A minibinder against a STAS/SEC14 domain-containing protein

The starting design is a 94-residue minibinder that lays the face of its β-sheet against a STAS/SEC14 domain-containing protein from Cytophagales, meeting strand, helix and loop residues of the target. Nothing here was measured: all structures and outcomes are computed predictions.

Target sequence: MAQLLFQAATIEIQFDPLNDWLYVNWLGNQTEESVRAGATKILEYVQQERTRKVLNDNSYVTGMWGGAAEWIGQELMPALSAAGLEYAAWVYSPDIYSRLSTDSSLQHVTGGVIVLPFDDVATAGSWLRQM

Starting design: MELLVLNLKGNKVWFIVRYYKIGNIIVVEIFILVKKKAFVKRAESDDPNEVIKQVSEAYDKLKKEDPDLAEILEELKKLSIEMVKERVREDEAQ

The predicted pose of the binder on its target:
Amino acid sequence: MAQLLFQAATIEIQFDPLNDWLYVNWLGNQTEESVRAGATKILEYVQQERTRKVLNDNSYVTGMWGGAAEWIGQELMPALSAAGLEYAAWVYSPDIYSRLSTDSSLQHVTGGVIVLPFDDVATAGSWLRQM
Amino acid sequence: MELLVLNLKGNKVWFIVRYYKIGNIIVVEIFILVKKKAFVKRAESDDPNEVIKQVSEAYDKLKKEDPDLAEILEELKKLSIEMVKERVREDEAQ
């Protein structure tokens, strides 16, 4: 049912046609470069699929990657909003250092995308379906 | 973290209070979605009483900025403070 759109060592992006959202699965250790590259791909597929919703899954992320946090909040999120994104569910990693990076990113969010954090994909999906 | 779905004054509210520590620093983050308006607030201190004060002040500012939501925000303020106090007590019991 879900359609794989992009696959790399650090990120997979799928389109879920039943729920009409992008499912983004970040994998393993991230650097500022991998975050920027993956986020750019997310923007491309938001534009291509014309989706209003993203489920941003960090469950498998490890390590601290916070060098991109300000850029995500101040540049990427407004660009995503301009592309038509309305809601993002952000699922935290259980890794404490990765959670600190996510928290930093969420503090910098600007623009019109509504972002809520979650500890698991099921709860995130339940919320996102109601949007 | 706990997501609460509430019905306050006839409005559906999605409400999240996150409580965690970085070293000795207590961090509280509050996420609210109601009537398609989102609010995100953060409080942090090594003193639990200062965290509670910051939470209270954040809500008081929000109520002034959005008077139409003031009653909802007052209810969420009370709930936020009680949730933070409960988490502080749990930490002190460990």

Binder M1 rests against target Y92, P117, F118 and D119. Binder W14, I16, F31 and L33 cover a largely nonpolar surface that includes target I114, P117 and W127, while binder R18, Y20 and E29 gather around target D103. Each mutant of the binder is compared with the current lead, initially the starting design.

The first mutant, F to Y at position 31, performs about as well as the starting design in silico and is not kept. On the third strand, phenylalanine touches target L106 and P117, whereas tyrosine touches L116 and P117. The ring seems to trade one nonpolar neighbour for another.

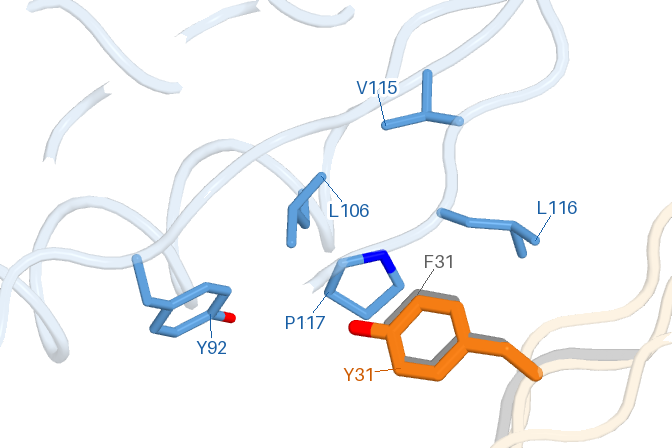
F to Y at position 31 near target L106, L116 and P117, with the old side chain gray, the new one orange and target residues blue. Only one of the repeated predictions is pictured each time, with dashes for its possible hydrogen bonds; the text goes by what most predictions agree on, which may be fewer bonds.

With K to S at position 12, the mutant underperforms in silico and is dropped. The lysine, on the second strand, hydrogen-bonds to target Q130. Serine is probably too short to span that gap, although the mutant cannot be placed reliably on the target.

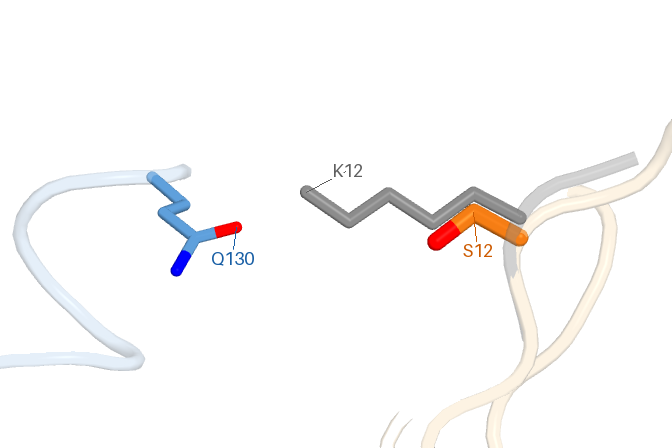
K to S at position 12, with target Q130.

Combining K to M at position 12, I to V at position 16 and R to K at position 18 gives a mutant that underperforms in silico. The original residues hydrogen-bond to target Q130, touch P117, and engage Y92 and D103, respectively. The new binding geometry is uncertain, and no single substitution can be blamed.

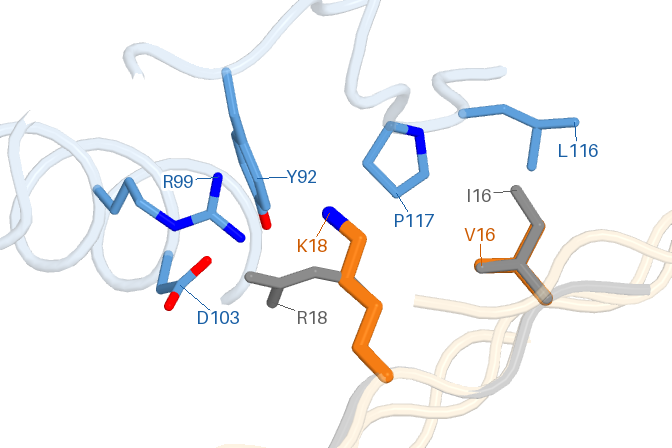
R to K at position 18 and I to V at position 16, overlaid on the earlier pose near target Y92, D103 and P117.

A mutant carrying R to P at position 18, F to L at position 31 and L to R at position 33 underperforms in silico, leaving the starting design in front. No dependable pose emerges. Proline may disturb the second strand, leucine offers less surface to target L106 and P117, and arginine brings a charge to nonpolar target I114 and W127. Any of these could contribute.

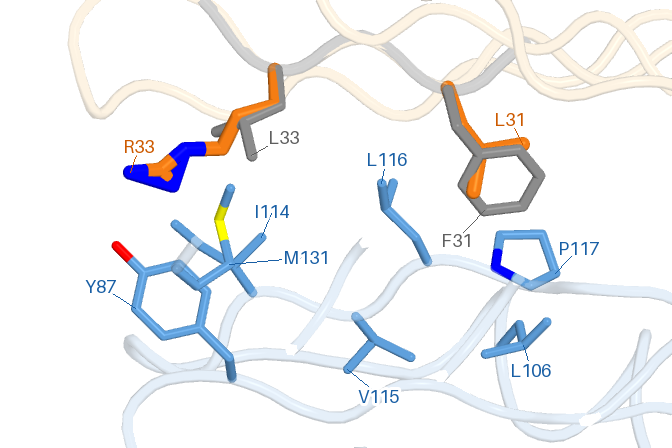
L to R at position 33 and F to L at position 31, overlaid on the earlier pose near target L106, I114 and P117.

On its own, R to I at position 18 outperforms the starting design in silico by a wide margin, and this mutant becomes the current lead. Arginine makes a hydrogen bond to target Y92 and a salt bridge to D103, but also lies near the positive R99. Isoleucine keeps only the packing against Y92. Relief from repulsion, together with a branched side chain suited to a strand, plausibly outweighs the lost polar bonds.

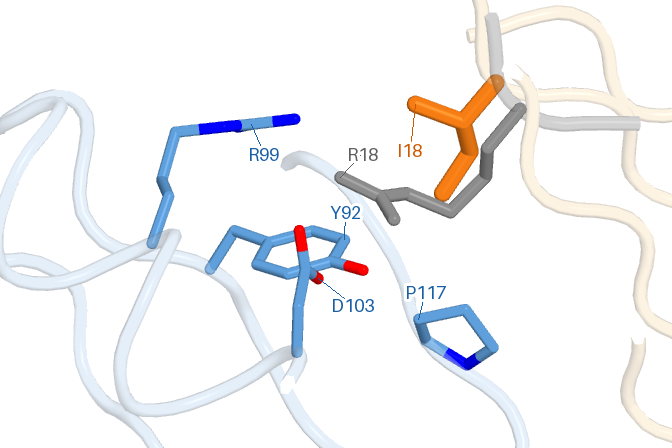
R to I at position 18, with target Y92, R99 and D103.

M to W at position 1 strongly underperforms the current lead in silico. The flexible methionine fits against target Y92, P117, F118 and D119, whereas the tryptophan mutant has no clear placement. A broad, rigid ring may be unable to follow that surface.

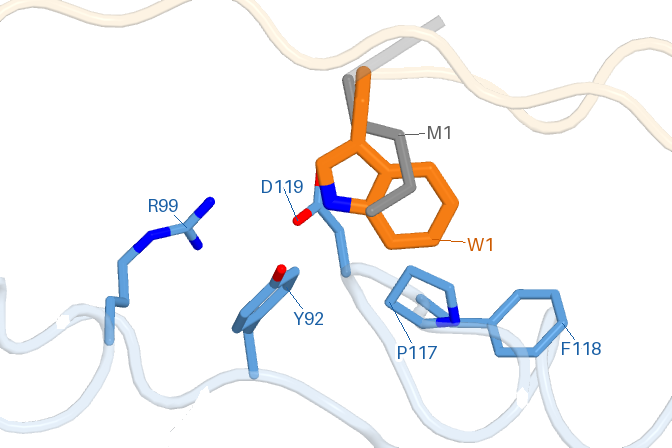
M to W at position 1, overlaid on the earlier pose near target Y92, P117, F118 and D119.

The mutant with V to F at position 17 outperforms the current lead in silico and replaces it. Neither residue at this second-strand position keeps a steady contact with the target, so contacts do not explain the gain. An effect on the binder's own packing is possible.

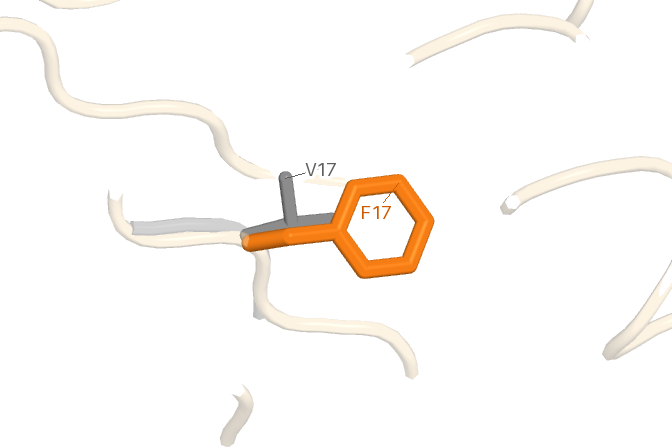
V to F at position 17, with no target residue near enough to draw.

V to I at position 27 leaves performance in silico essentially unchanged and is not adopted. In this background, neither side chain reaches the target consistently from its place on the third strand.

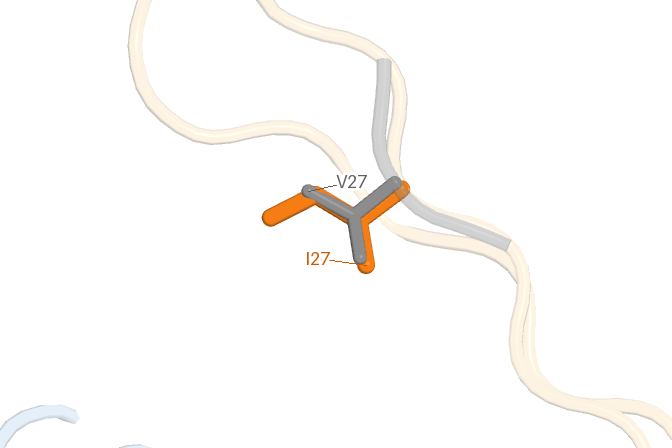
V to I at position 27, with no target residue within drawing range.

With I to W at position 16, the design underperforms heavily in silico. Isoleucine lies against the target's strand residues L116 and P117. The mutant lacks a trustworthy pose, perhaps because the much larger indole holds the two surfaces apart.

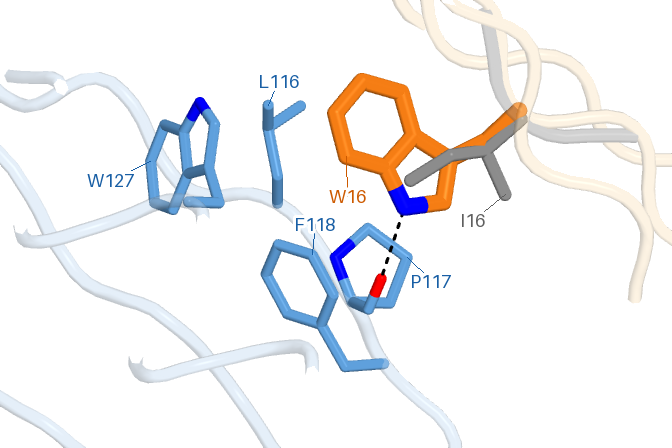
I to W at position 16, with target L116, P117, F118 and W127.

L to P at position 3 underperforms by a large margin in silico. Leucine only grazes target F118 and T123; proline packs against F118, and binder A38 gains a contact with target I114. These contacts do not account for the loss. Proline lacks a backbone NH and restricts the chain, so it may distort the first strand.

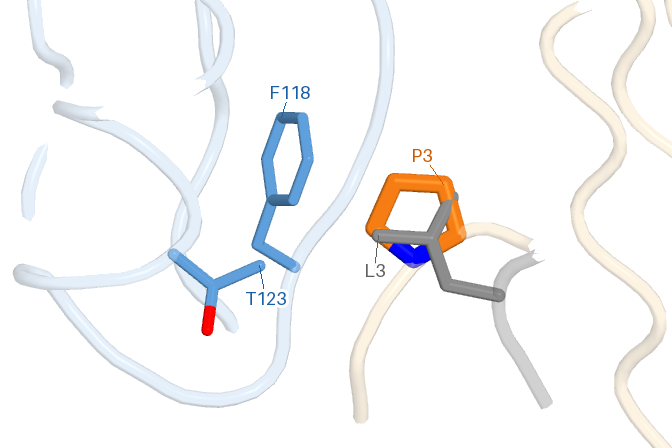
L to P at position 3, with target F118 and T123.

The substitution K to G at position 36 sharply underperforms in silico. This loop lysine merely brushes target Y87 and I114, yet the mutant cannot be positioned with confidence. Such light contact seems insufficient as an explanation, and glycine may instead loosen the loop.

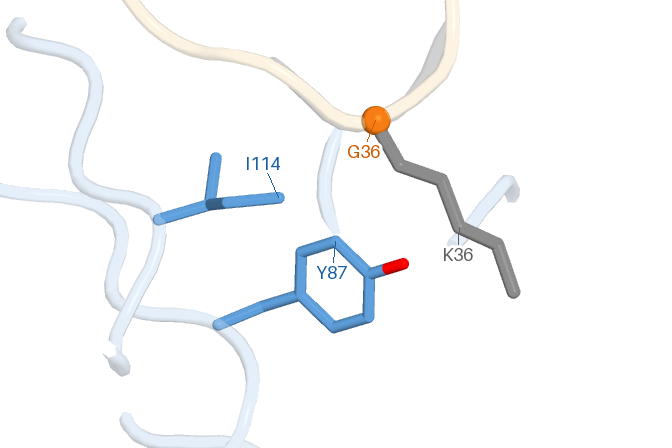
K to G at position 36, overlaid on the earlier pose near target Y87 and I114.

Together, I to Q at position 25, L to F at position 33 and R to Q at position 42 greatly underperform in silico. Position 25 has no lasting target contact in either form. Phenylalanine retains leucine's contacts with target I114, L116 and W127 and adds Y87 and M131, while binder W14 loses M131. Glutamine at position 42 gives up a salt bridge to target D103 and only skims Q107. Crowding or the lost charge pair could be responsible, but the effects cannot be separated.

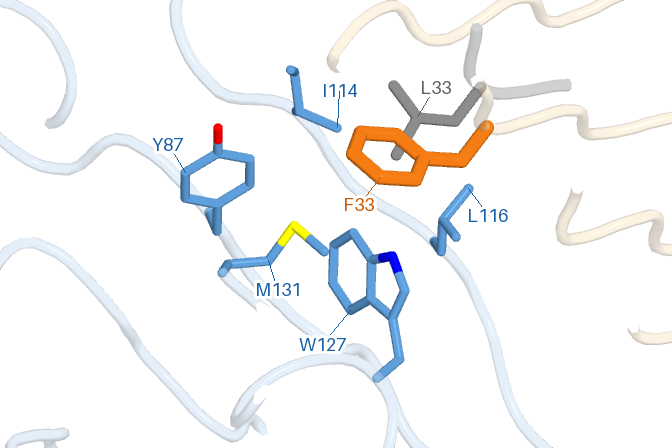
L to F at position 33, with target Y87, I114, L116, W127 and M131.

The mutant with K to F at position 12, E to K at position 29 and V to Y at position 40 underperforms in silico and is set aside. Lysine at position 29 replaces a like-charge approach to target D103 with a salt bridge and hydrogen-bonds to Y92, and the new tyrosine meets target Q107 more fully than valine did. However, position 12 loses its hydrogen bond to target Q130. That loss may matter, as the serine mutant suggests, though it is not isolated here.

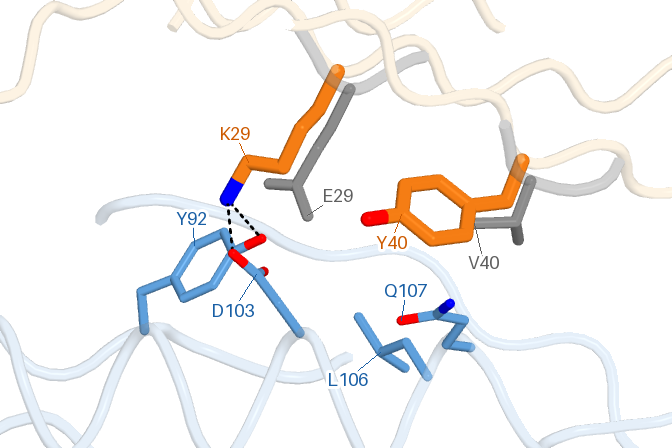
E to K at position 29 and V to Y at position 40, with target Y92, D103 and Q107.

Combining I to N at position 18, V to I at position 27 and E to V at position 29 outperforms the current lead in silico, and all three substitutions are carried forward. Asparagine hydrogen-bonds to target Y92 where isoleucine packed, binder I27 reaches target L100, and valine touches target D103 without glutamate's negative charge. Binder L3, W14 and Y20 gain packing against target F118, L116 and R99, respectively, while binder R42 loses its salt bridge to D103. Removing repulsion is a plausible contributor, but the credit belongs to the combination; the change at position 27 was neutral alone.

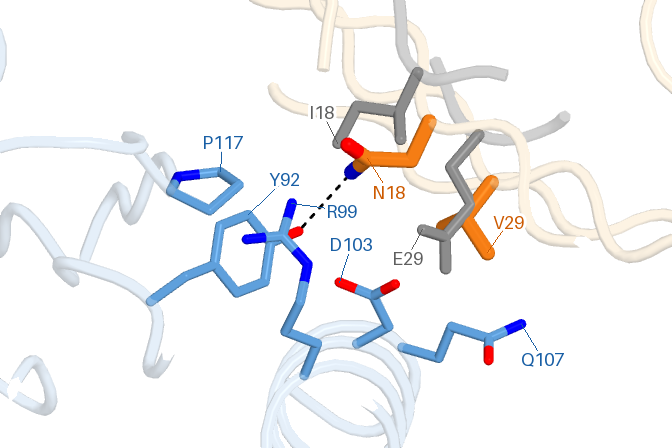
I to N at position 18 and E to V at position 29, with target Y92, R99 and D103.

I to T at position 22 roughly ties with the current lead in silico, so isoleucine stays. Its glancing contacts with target I96, Y97 and L100 disappear with threonine, which suggests that they contribute little.

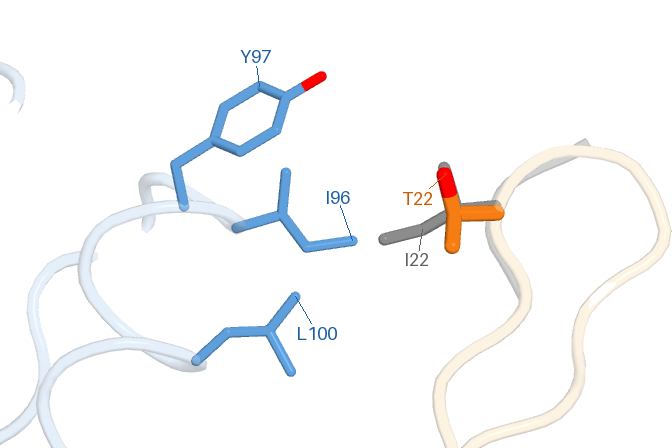
I to T at position 22, with target I96, Y97 and L100.

A mutant bearing M to D at position 1, L to M at position 3 and R to L at position 42 underperforms severely in silico. Positions 3 and 42 still touch target F118 and Q107, respectively. Aspartate forms a salt bridge with target R99 but abandons methionine's packing against Y92, P117, F118 and D119. That exchange is the likeliest cause, although the accompanying substitutions may share in it.

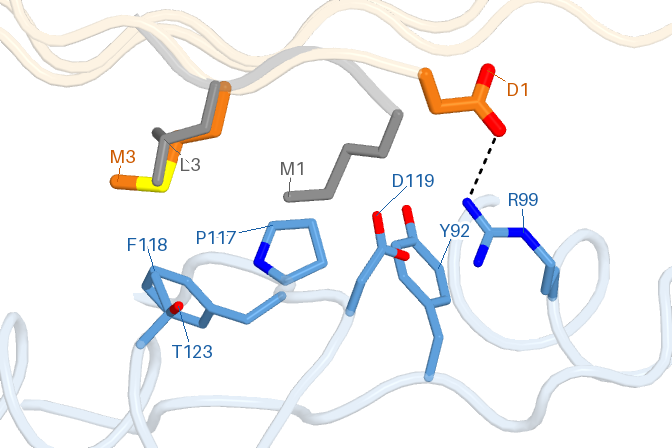
M to D at position 1 and L to M at position 3, with target Y92, R99, P117 and F118.

V to H at position 29 underperforms the current lead in silico. Histidine preserves valine's contact with target D103 and adds a hydrogen bond to it. The bond apparently does not repay the cost of fitting a larger, polar ring into this site.

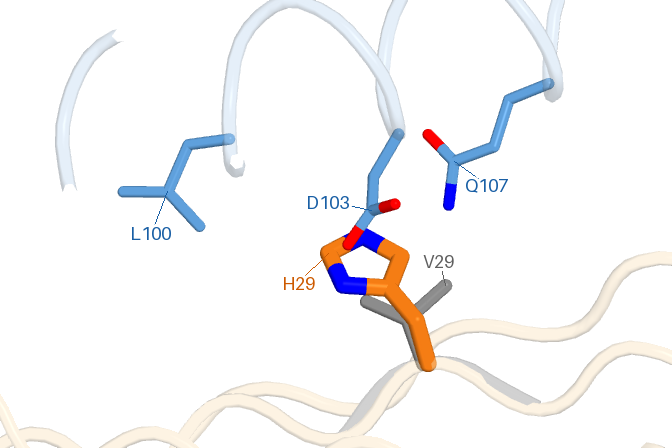
V to H at position 29, with target L100, D103 and Q107.

With I to L at position 27, the mutant is about level with the current lead in silico and is not retained. Leucine touches target L100 more lightly than isoleucine does, so the exact fit here seems to matter little.

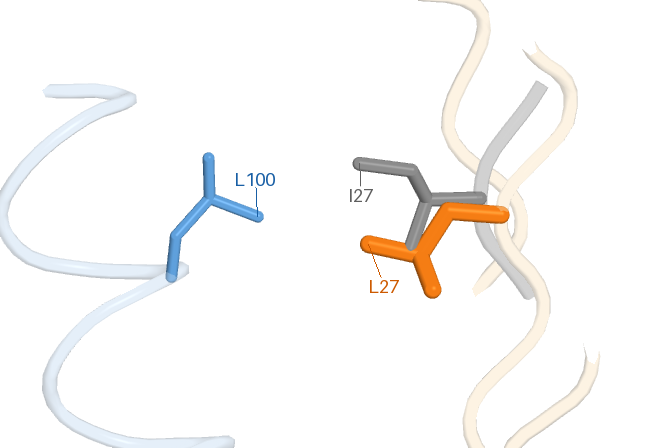
I to L at position 27, with target L100.

The best design overall carries V to F at position 17, R to N at position 18, V to I at position 27 and E to V at position 29. It far outperforms the starting design in silico, and its interface is predicted with confidence.

Final design: MELLVLNLKGNKVWFIFNYYKIGNIIIVVIFILVKKKAFVKRAESDDPNEVIKQVSEAYDKLKKEDPDLAEILEELKKLSIEMVKERVREDEAQ

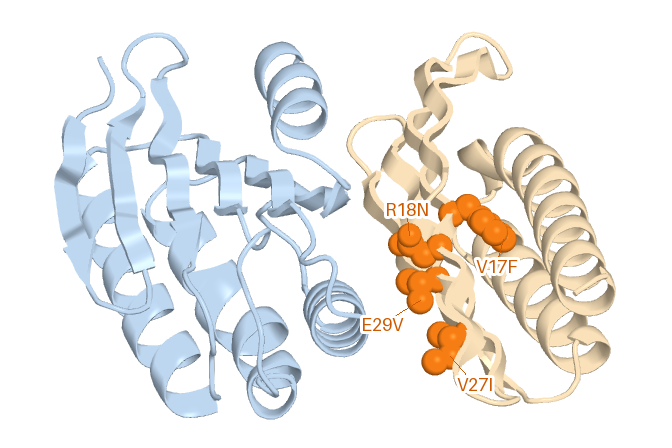
The final complex, with the target pale blue, the binder pale orange and side chains that differ from the start as orange spheres.

The predictions favor a binder that covers the target's nonpolar strand residues and W127 with well-fitted hydrophobic side chains: flexible M1, branched I16 and L33, and aromatic W14 and F31, with tyrosine tolerated at position 31. They also favor lysine at binder position 12, within reach of target Q130, and phenylalanine at position 17, despite its lack of steady target contact. Opposite target R99 and D103, where either charge meets a like-charged neighbour, the preference is for compact, uncharged residues: asparagine or isoleucine at position 18 and valine at position 29, with binder Y20 hydrogen-bonding to D103. Positions 22 and 27 accept modest changes.

The predictions disfavor tryptophan at positions 1 and 16, histidine at position 29, proline in the first strand and glycine at loop position 36. An added salt bridge or hydrogen bond is not, by itself, a reason to expect tighter binding to this target.